The starting design is a 65-residue minibinder whose two helices lie against RuvB, a subunit of the Holliday junction branch migration complex, here from Lactobacillaceae. All structures and changes in binding described below come from computation, not experiment.

Target: MPPFTLIGATTRAGMLSQPLRDRFGIVEHMAYYNTDELATIILRSADVFGTSISEQGAYELARRSRGTPRIANRLLKRVRDFAIVNGASEITDETVDYALKLLKVDKMGLDQIDHKILHTMIDFYNGGPVGVNTIAANIGEEVETIESMYEPYLLQIGFIQRTPRGRQVAPLAYEHLHIPYPNKE

Starting binder: QRRREIDDAFDRMMDRFDAAELAVRRARRRRGGSAEDAAADEAELDRIYLRLFDEFYEEVERIRQ

On the binder's first helix, F10 rests against target F49, N73 and K77, while D7, D11 and D18 pair with target R80, K77 and R74. On the second, E42 and D46 pair with target R70, Y49 hydrogen-bonds to target N73, and F56, Y57, V60 and R64 gather around target V48. Each mutant is compared with the reference, the best design so far.

Q: Binder E21 grazes target M149, and binder E42 forms a salt bridge with target R70. What do E21K and E42D do?

A: The mutant ranks lower and cannot be placed reliably on the target. A shorter acid and an added positive charge may suit the arginine poorly, but that is conjecture.

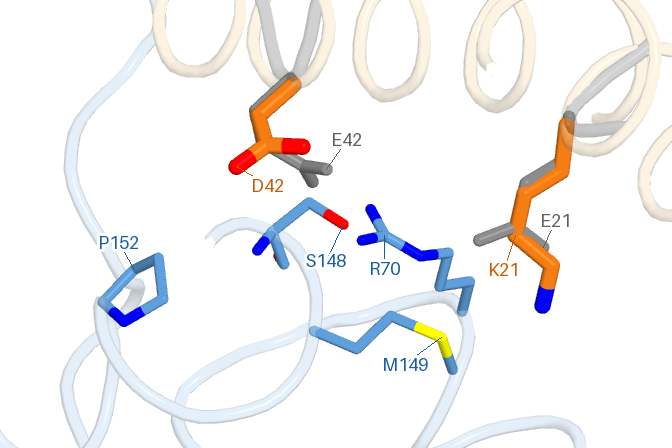
E42D and E21K, overlaid on the earlier pose near target R70 and M149, with old side chains gray, new ones orange and target residues blue. Dashes in these pictures mark polar contacts in a single prediction; the description keeps to bonds found in a majority of the models.

Q: M14, on the first helix, brushes target R70 and R74, while D46, on the second, pairs with target R70. How do M14E and D46N fare?

A: They are predicted to be strongly beneficial, and this mutant becomes the reference. The pose shifts. E14 forms a salt bridge with target R74, and N46 hydrogen-bonds to the backbone of target M30 and A31 while lying against Y33. An acid plausibly suits the basic helix and an amide the loop's exposed backbone, though their contributions cannot be separated.

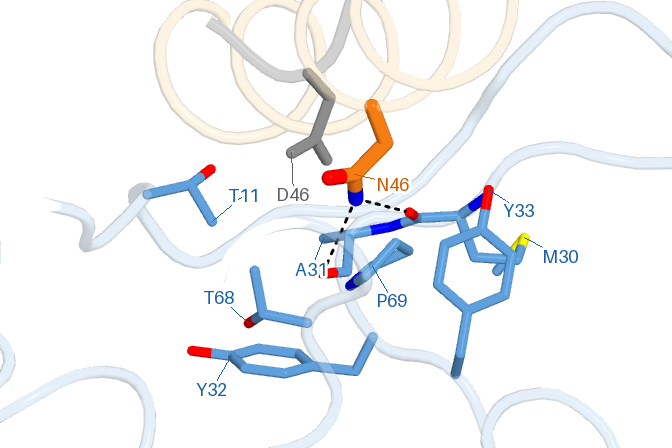
D46N beside target M30, A31 and Y33.

Q: Binder R3 leans on target I84, E14 pairs with target R74, E42 touches target A31, and A40 has no steady partner. What follows from R3H, E14Q, A40K and E42Q?

A: The mutant is predicted to bind more weakly. In a shifted pose, Q42 still touches target A31, but H3 and K40 hold nothing and Q14 only skims the arginines. The lost salt bridge is one possible cause.

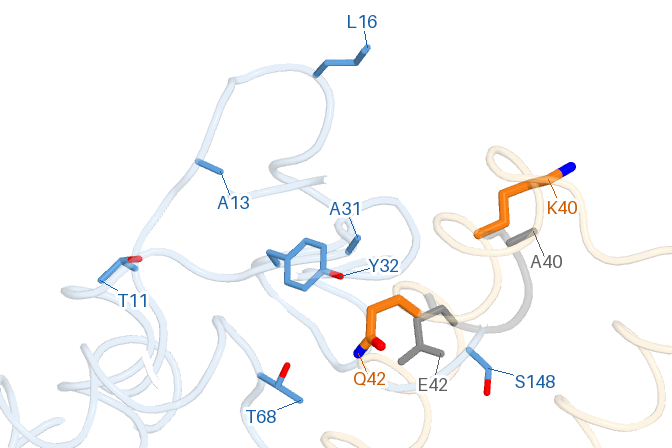
E42Q and A40K with target A31 and Y32.

Q: Binder F17, D18 and Y49 all meet target R70, with Y49 also on target P69 and N73, and N46 holds the target loop. What about F17Y, D18N, N46F and Y49A?

A: The set is predicted to be severely deleterious, and no dependable pose emerges. Phenylalanine cannot make the amide's hydrogen bonds and alanine removes the tyrosine ring, so several anchors probably go at once.

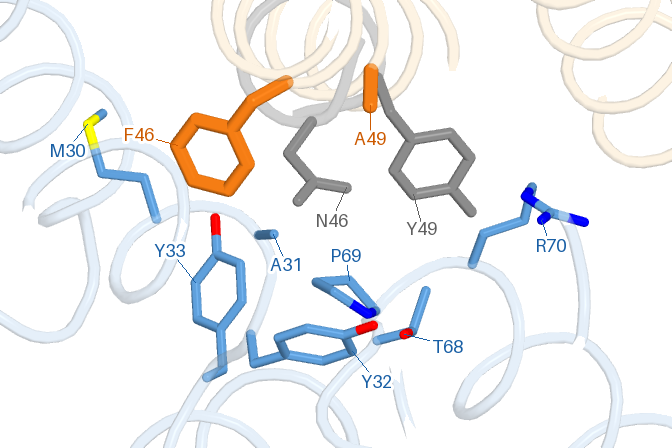
N46F and Y49A near target M30, A31, P69 and R70.

Q: On the second helix, E36 has no lasting contact, E42 touches target A31, and L50 sits on target Y33 and P69. How do E36D, E42Q and L50F compare?

A: This mutant ranks higher and takes over as the reference. As the pose adjusts, Q42 adds target Y32 and F50 adds target I41, while D36 stays unpaired. The ring may fill this nonpolar patch more fully, although no substitution is tested alone.

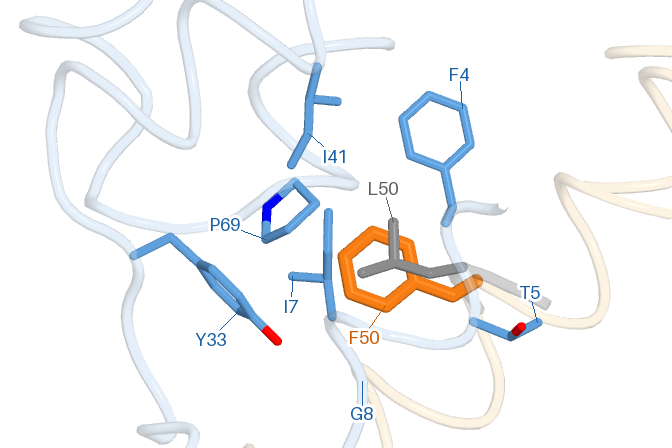
L50F among target Y33, I41 and P69.

Q: Binder M13 has no regular partner, and F50 covers target Y33, I41 and P69. Where do M13F and F50L lead?

A: To a much lower rank. Yet L50 keeps the same partners and F13 gains none. The first helix loses some contacts with target K77, R80 and I84, while salt bridges appear elsewhere. The contacts at the substituted sites do not explain the drop.

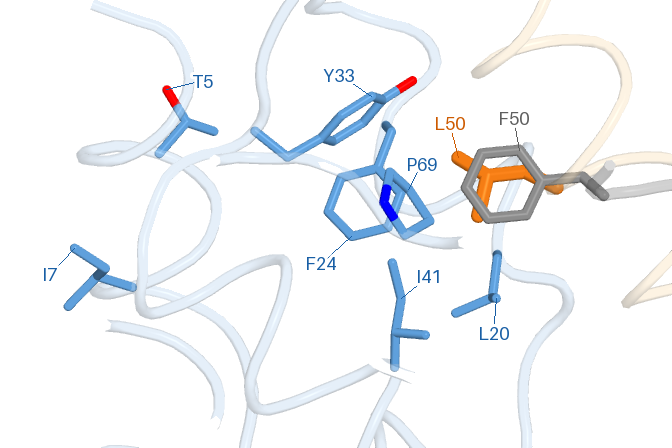
F50L with target Y33, I41 and P69.

Q: Binder F10 lies on target F49, N73 and K77, N46 bonds to target A31, F50 covers the patch at target Y33, and A40 is free. What comes of F10A, A40D, N46H and F50Y?

A: Predicted binding is far weaker, and the model finds no trustworthy pose. Removing the ring at 10 or replacing the amide at 46 could each be costly.

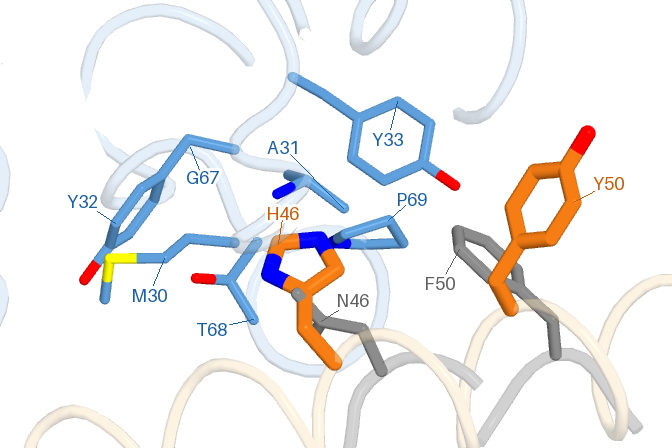
N46H and F50Y near target A31, Y33 and P69.

Q: Binder E14 now pairs with target R70 and R74, F17 rests on target R70, and F53 on target S45 and V48. What is the effect of E14Q, F17I and F53Y?

A: The mutant ranks far lower. I17 still meets target R70, Y53 hydrogen-bonds to target S45, and Q14 hydrogen-bonds to target R74. A neutral amide seems a poor replacement for a charge between arginines, though binder R3 also loses its contacts.

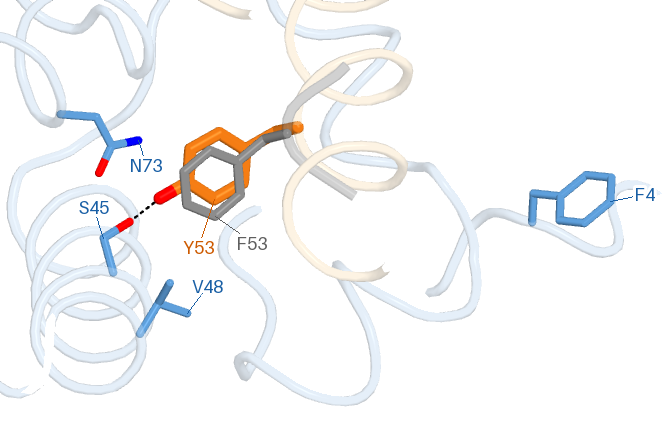
F53Y beside target S45 and V48.

Q: Binder I6 only just reaches target V48 and F49, E14 pairs with the target arginines, and F53 contacts target S45 and V48. How do I6T, E14L and F53I turn out?

A: They are predicted to be highly deleterious. T6 settles on target F49 and L14 on target N73, R74 and K77, while I53 makes only glancing contacts. Every mutant lacking the reference's E14 has ranked lower, which suggests that packing cannot replace its charge.

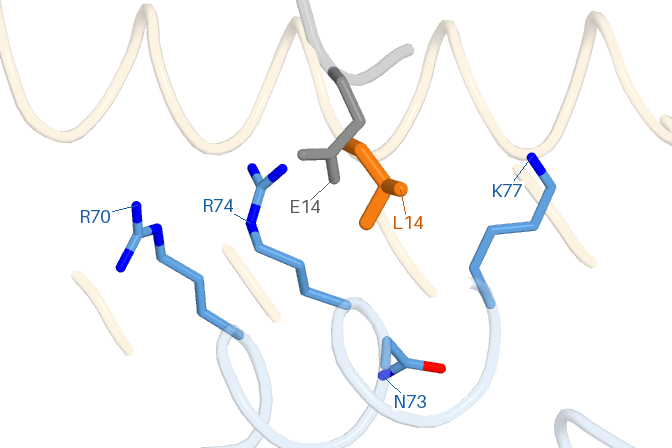
E14L among target R70, N73, R74 and K77.

Q: Binder D18 pairs with target R70, A40 remains free, and F53 lies on target S45 and V48. What happens with D18F, A40E and F53Y?

A: The result is predicted to be neutral, and the reference stays. In a shifted pose, F18 and E40 have no stable partners, while Y53 touches target F24 and hydrogen-bonds to target S45. D18 appears dispensable here, and F53Y alone is unlikely to explain the earlier drop.

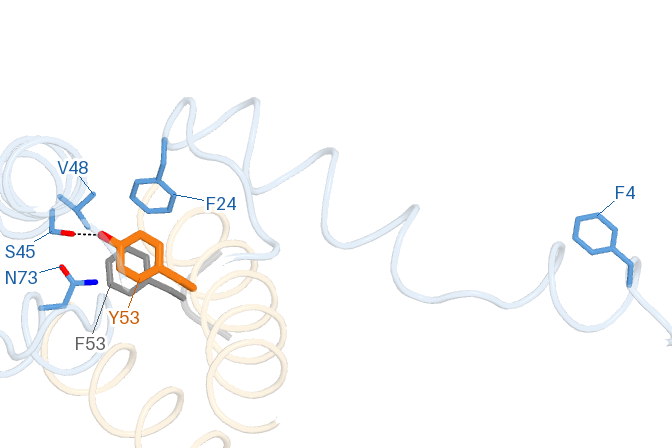
F53Y near target F24 and S45.

Q: Binder S34, in the connecting loop, and D54 lack steady contacts, A39 skims target A31, and F53 meets target S45 and V48. What do S34G, A39E, F53L and D54E bring?

A: The mutant is predicted to bind more tightly and becomes the reference. E54 forms a salt bridge with target R23, E39 rests on target A31, L53 touches the target only lightly, and G34 stays clear. Binder D36 now pairs with target R162, and Y57 hydrogen-bonds to target S45. Glutamate's longer reach and the room left by leucine may both help.

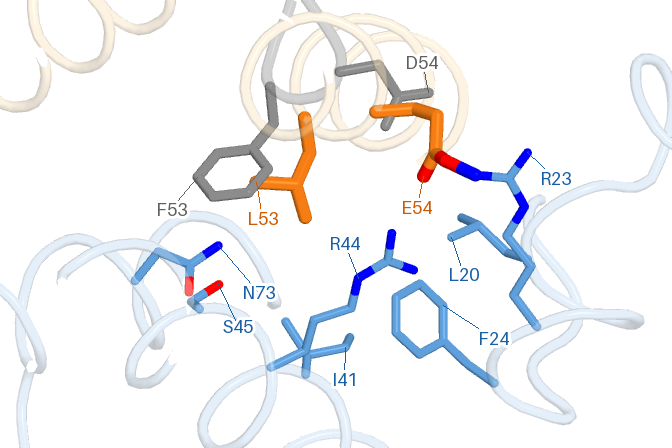
D54E and F53L near target R23, I41 and S45.

Q: On the first helix, E5 has no persistent partner and F17 lies along target R70. How do E5R and F17Q perform?

A: The pair ranks much lower. R5 finds no partner and Q17 still meets target R70, but binder E14 loses its salt bridge there and Y49 loses its hold on target P69 and N73. The central interface seems disturbed, though by which substitution is unclear.

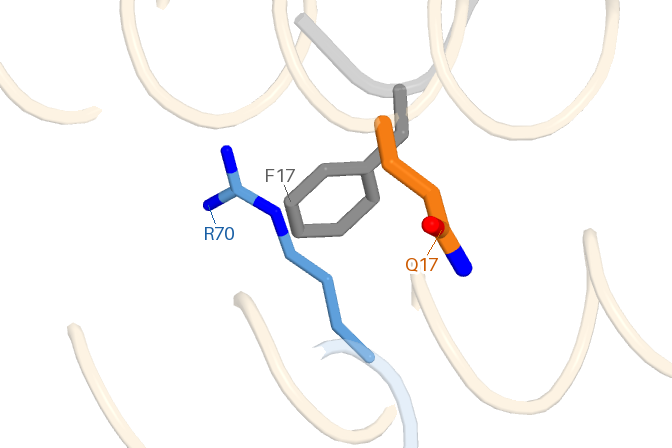
F17Q beside target R70.

Q: Binder F17 touches target R70, the backbone of A35 bonds to target R162, and F50 spans target L20, E28, Y33, I41 and P69. What about F17Q, A35G and F50L?

A: The rank is about the same, so none is kept. Q17 stays on target R70, G35 only grazes target R162, and L50 retains target Y33 and P69. F17Q can evidently be tolerated, pointing to E5R or the combination in the previous mutant.

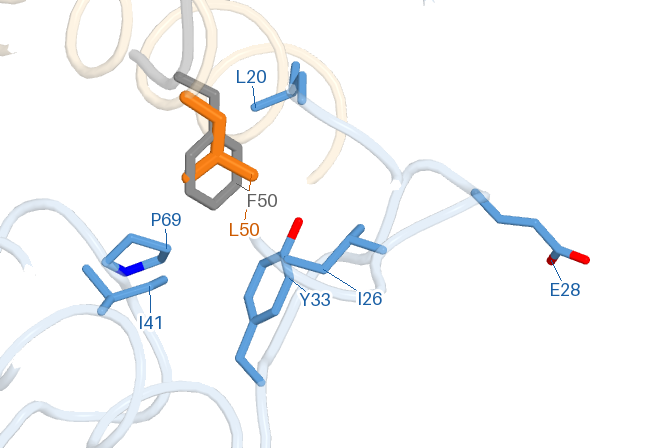
F50L with target L20, E28, Y33, I41 and P69.

Q: Starting again from A35 bonded to target R162 and F50 on its broad patch, what do A35G and F50L do by themselves?

A: They are predicted to be neutral, leaving the reference unchanged. G35 loses the hydrogen bond, and L50 contacts target E28, Y33 and P69. Leucine appears sufficient in this background, and comparison with the previous mutant shows that F17Q makes little difference here.

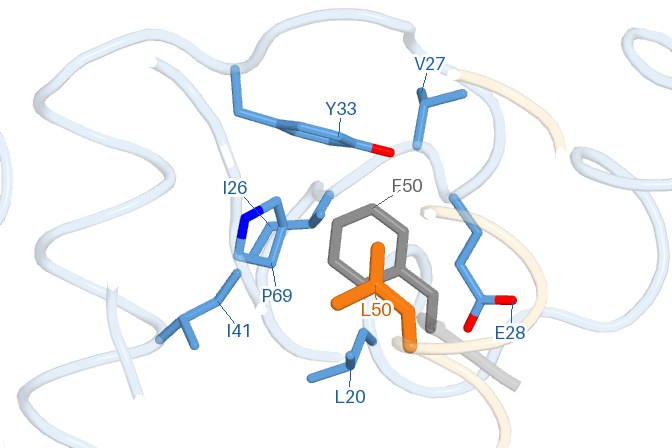
F50L near target E28, Y33 and P69.

Q: Binder R29 pairs with target E144, L53 lies near target I41, Y57 covers target F24, R44, S45 and V48, and R64 bonds to the backbone of target D47 and V48. What results from R29K, L53K, Y57S and R64E?

A: The mutant is predicted to bind far more weakly. The pose moves, K29 turns to target R23, and K53, S57 and E64 make no steady contacts. Losing the grip around target V48 is a likely reason.

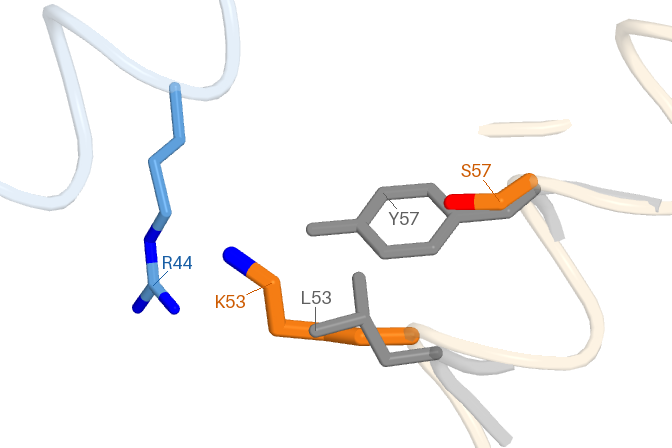
Y57S and L53K near target R44, with the old binder overlaid on the new pose.

The best design overall carries M14E, S34G, E36D, A39E, E42Q, D46N, L50F, F53L and D54E. It ranks far above the start, and its interface is predicted with confidence.

Final binder: QRRREIDDAFDRMEDRFDAAELAVRRARRRRGGGADDAEADQAELNRIYFRLLEEFYEEVERIRQ

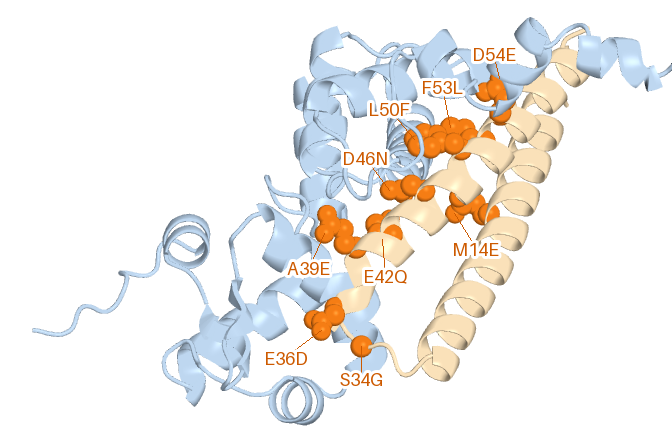
The final complex, with the target pale blue, the binder pale orange and side chains that differ from the start as orange spheres.

The predictions favor a binder with glutamate at 14, between target R70 and R74, and asparagine at 46, against the backbone of target M30 and A31. They favor aromatic anchors at 10, on target F49, N73 and K77, at 49, on target P69, R70 and N73, and at 57, on target F24, S45 and V48, with arginine at 64 bonding to the backbone nearby. Position 50 suits a sizeable nonpolar side chain over target Y33 and P69, and acids at 54 and 36 can reach target R23 and R162. Binder positions 17, 18 and 53 allow some variety.

The predictions argue against removing the charge at 14, replacing the amide at 46 with a ring, shrinking the aromatic anchors, or putting lysine at 53 and an acid at 64. Because these substitutions come in groups, each preference remains an inference.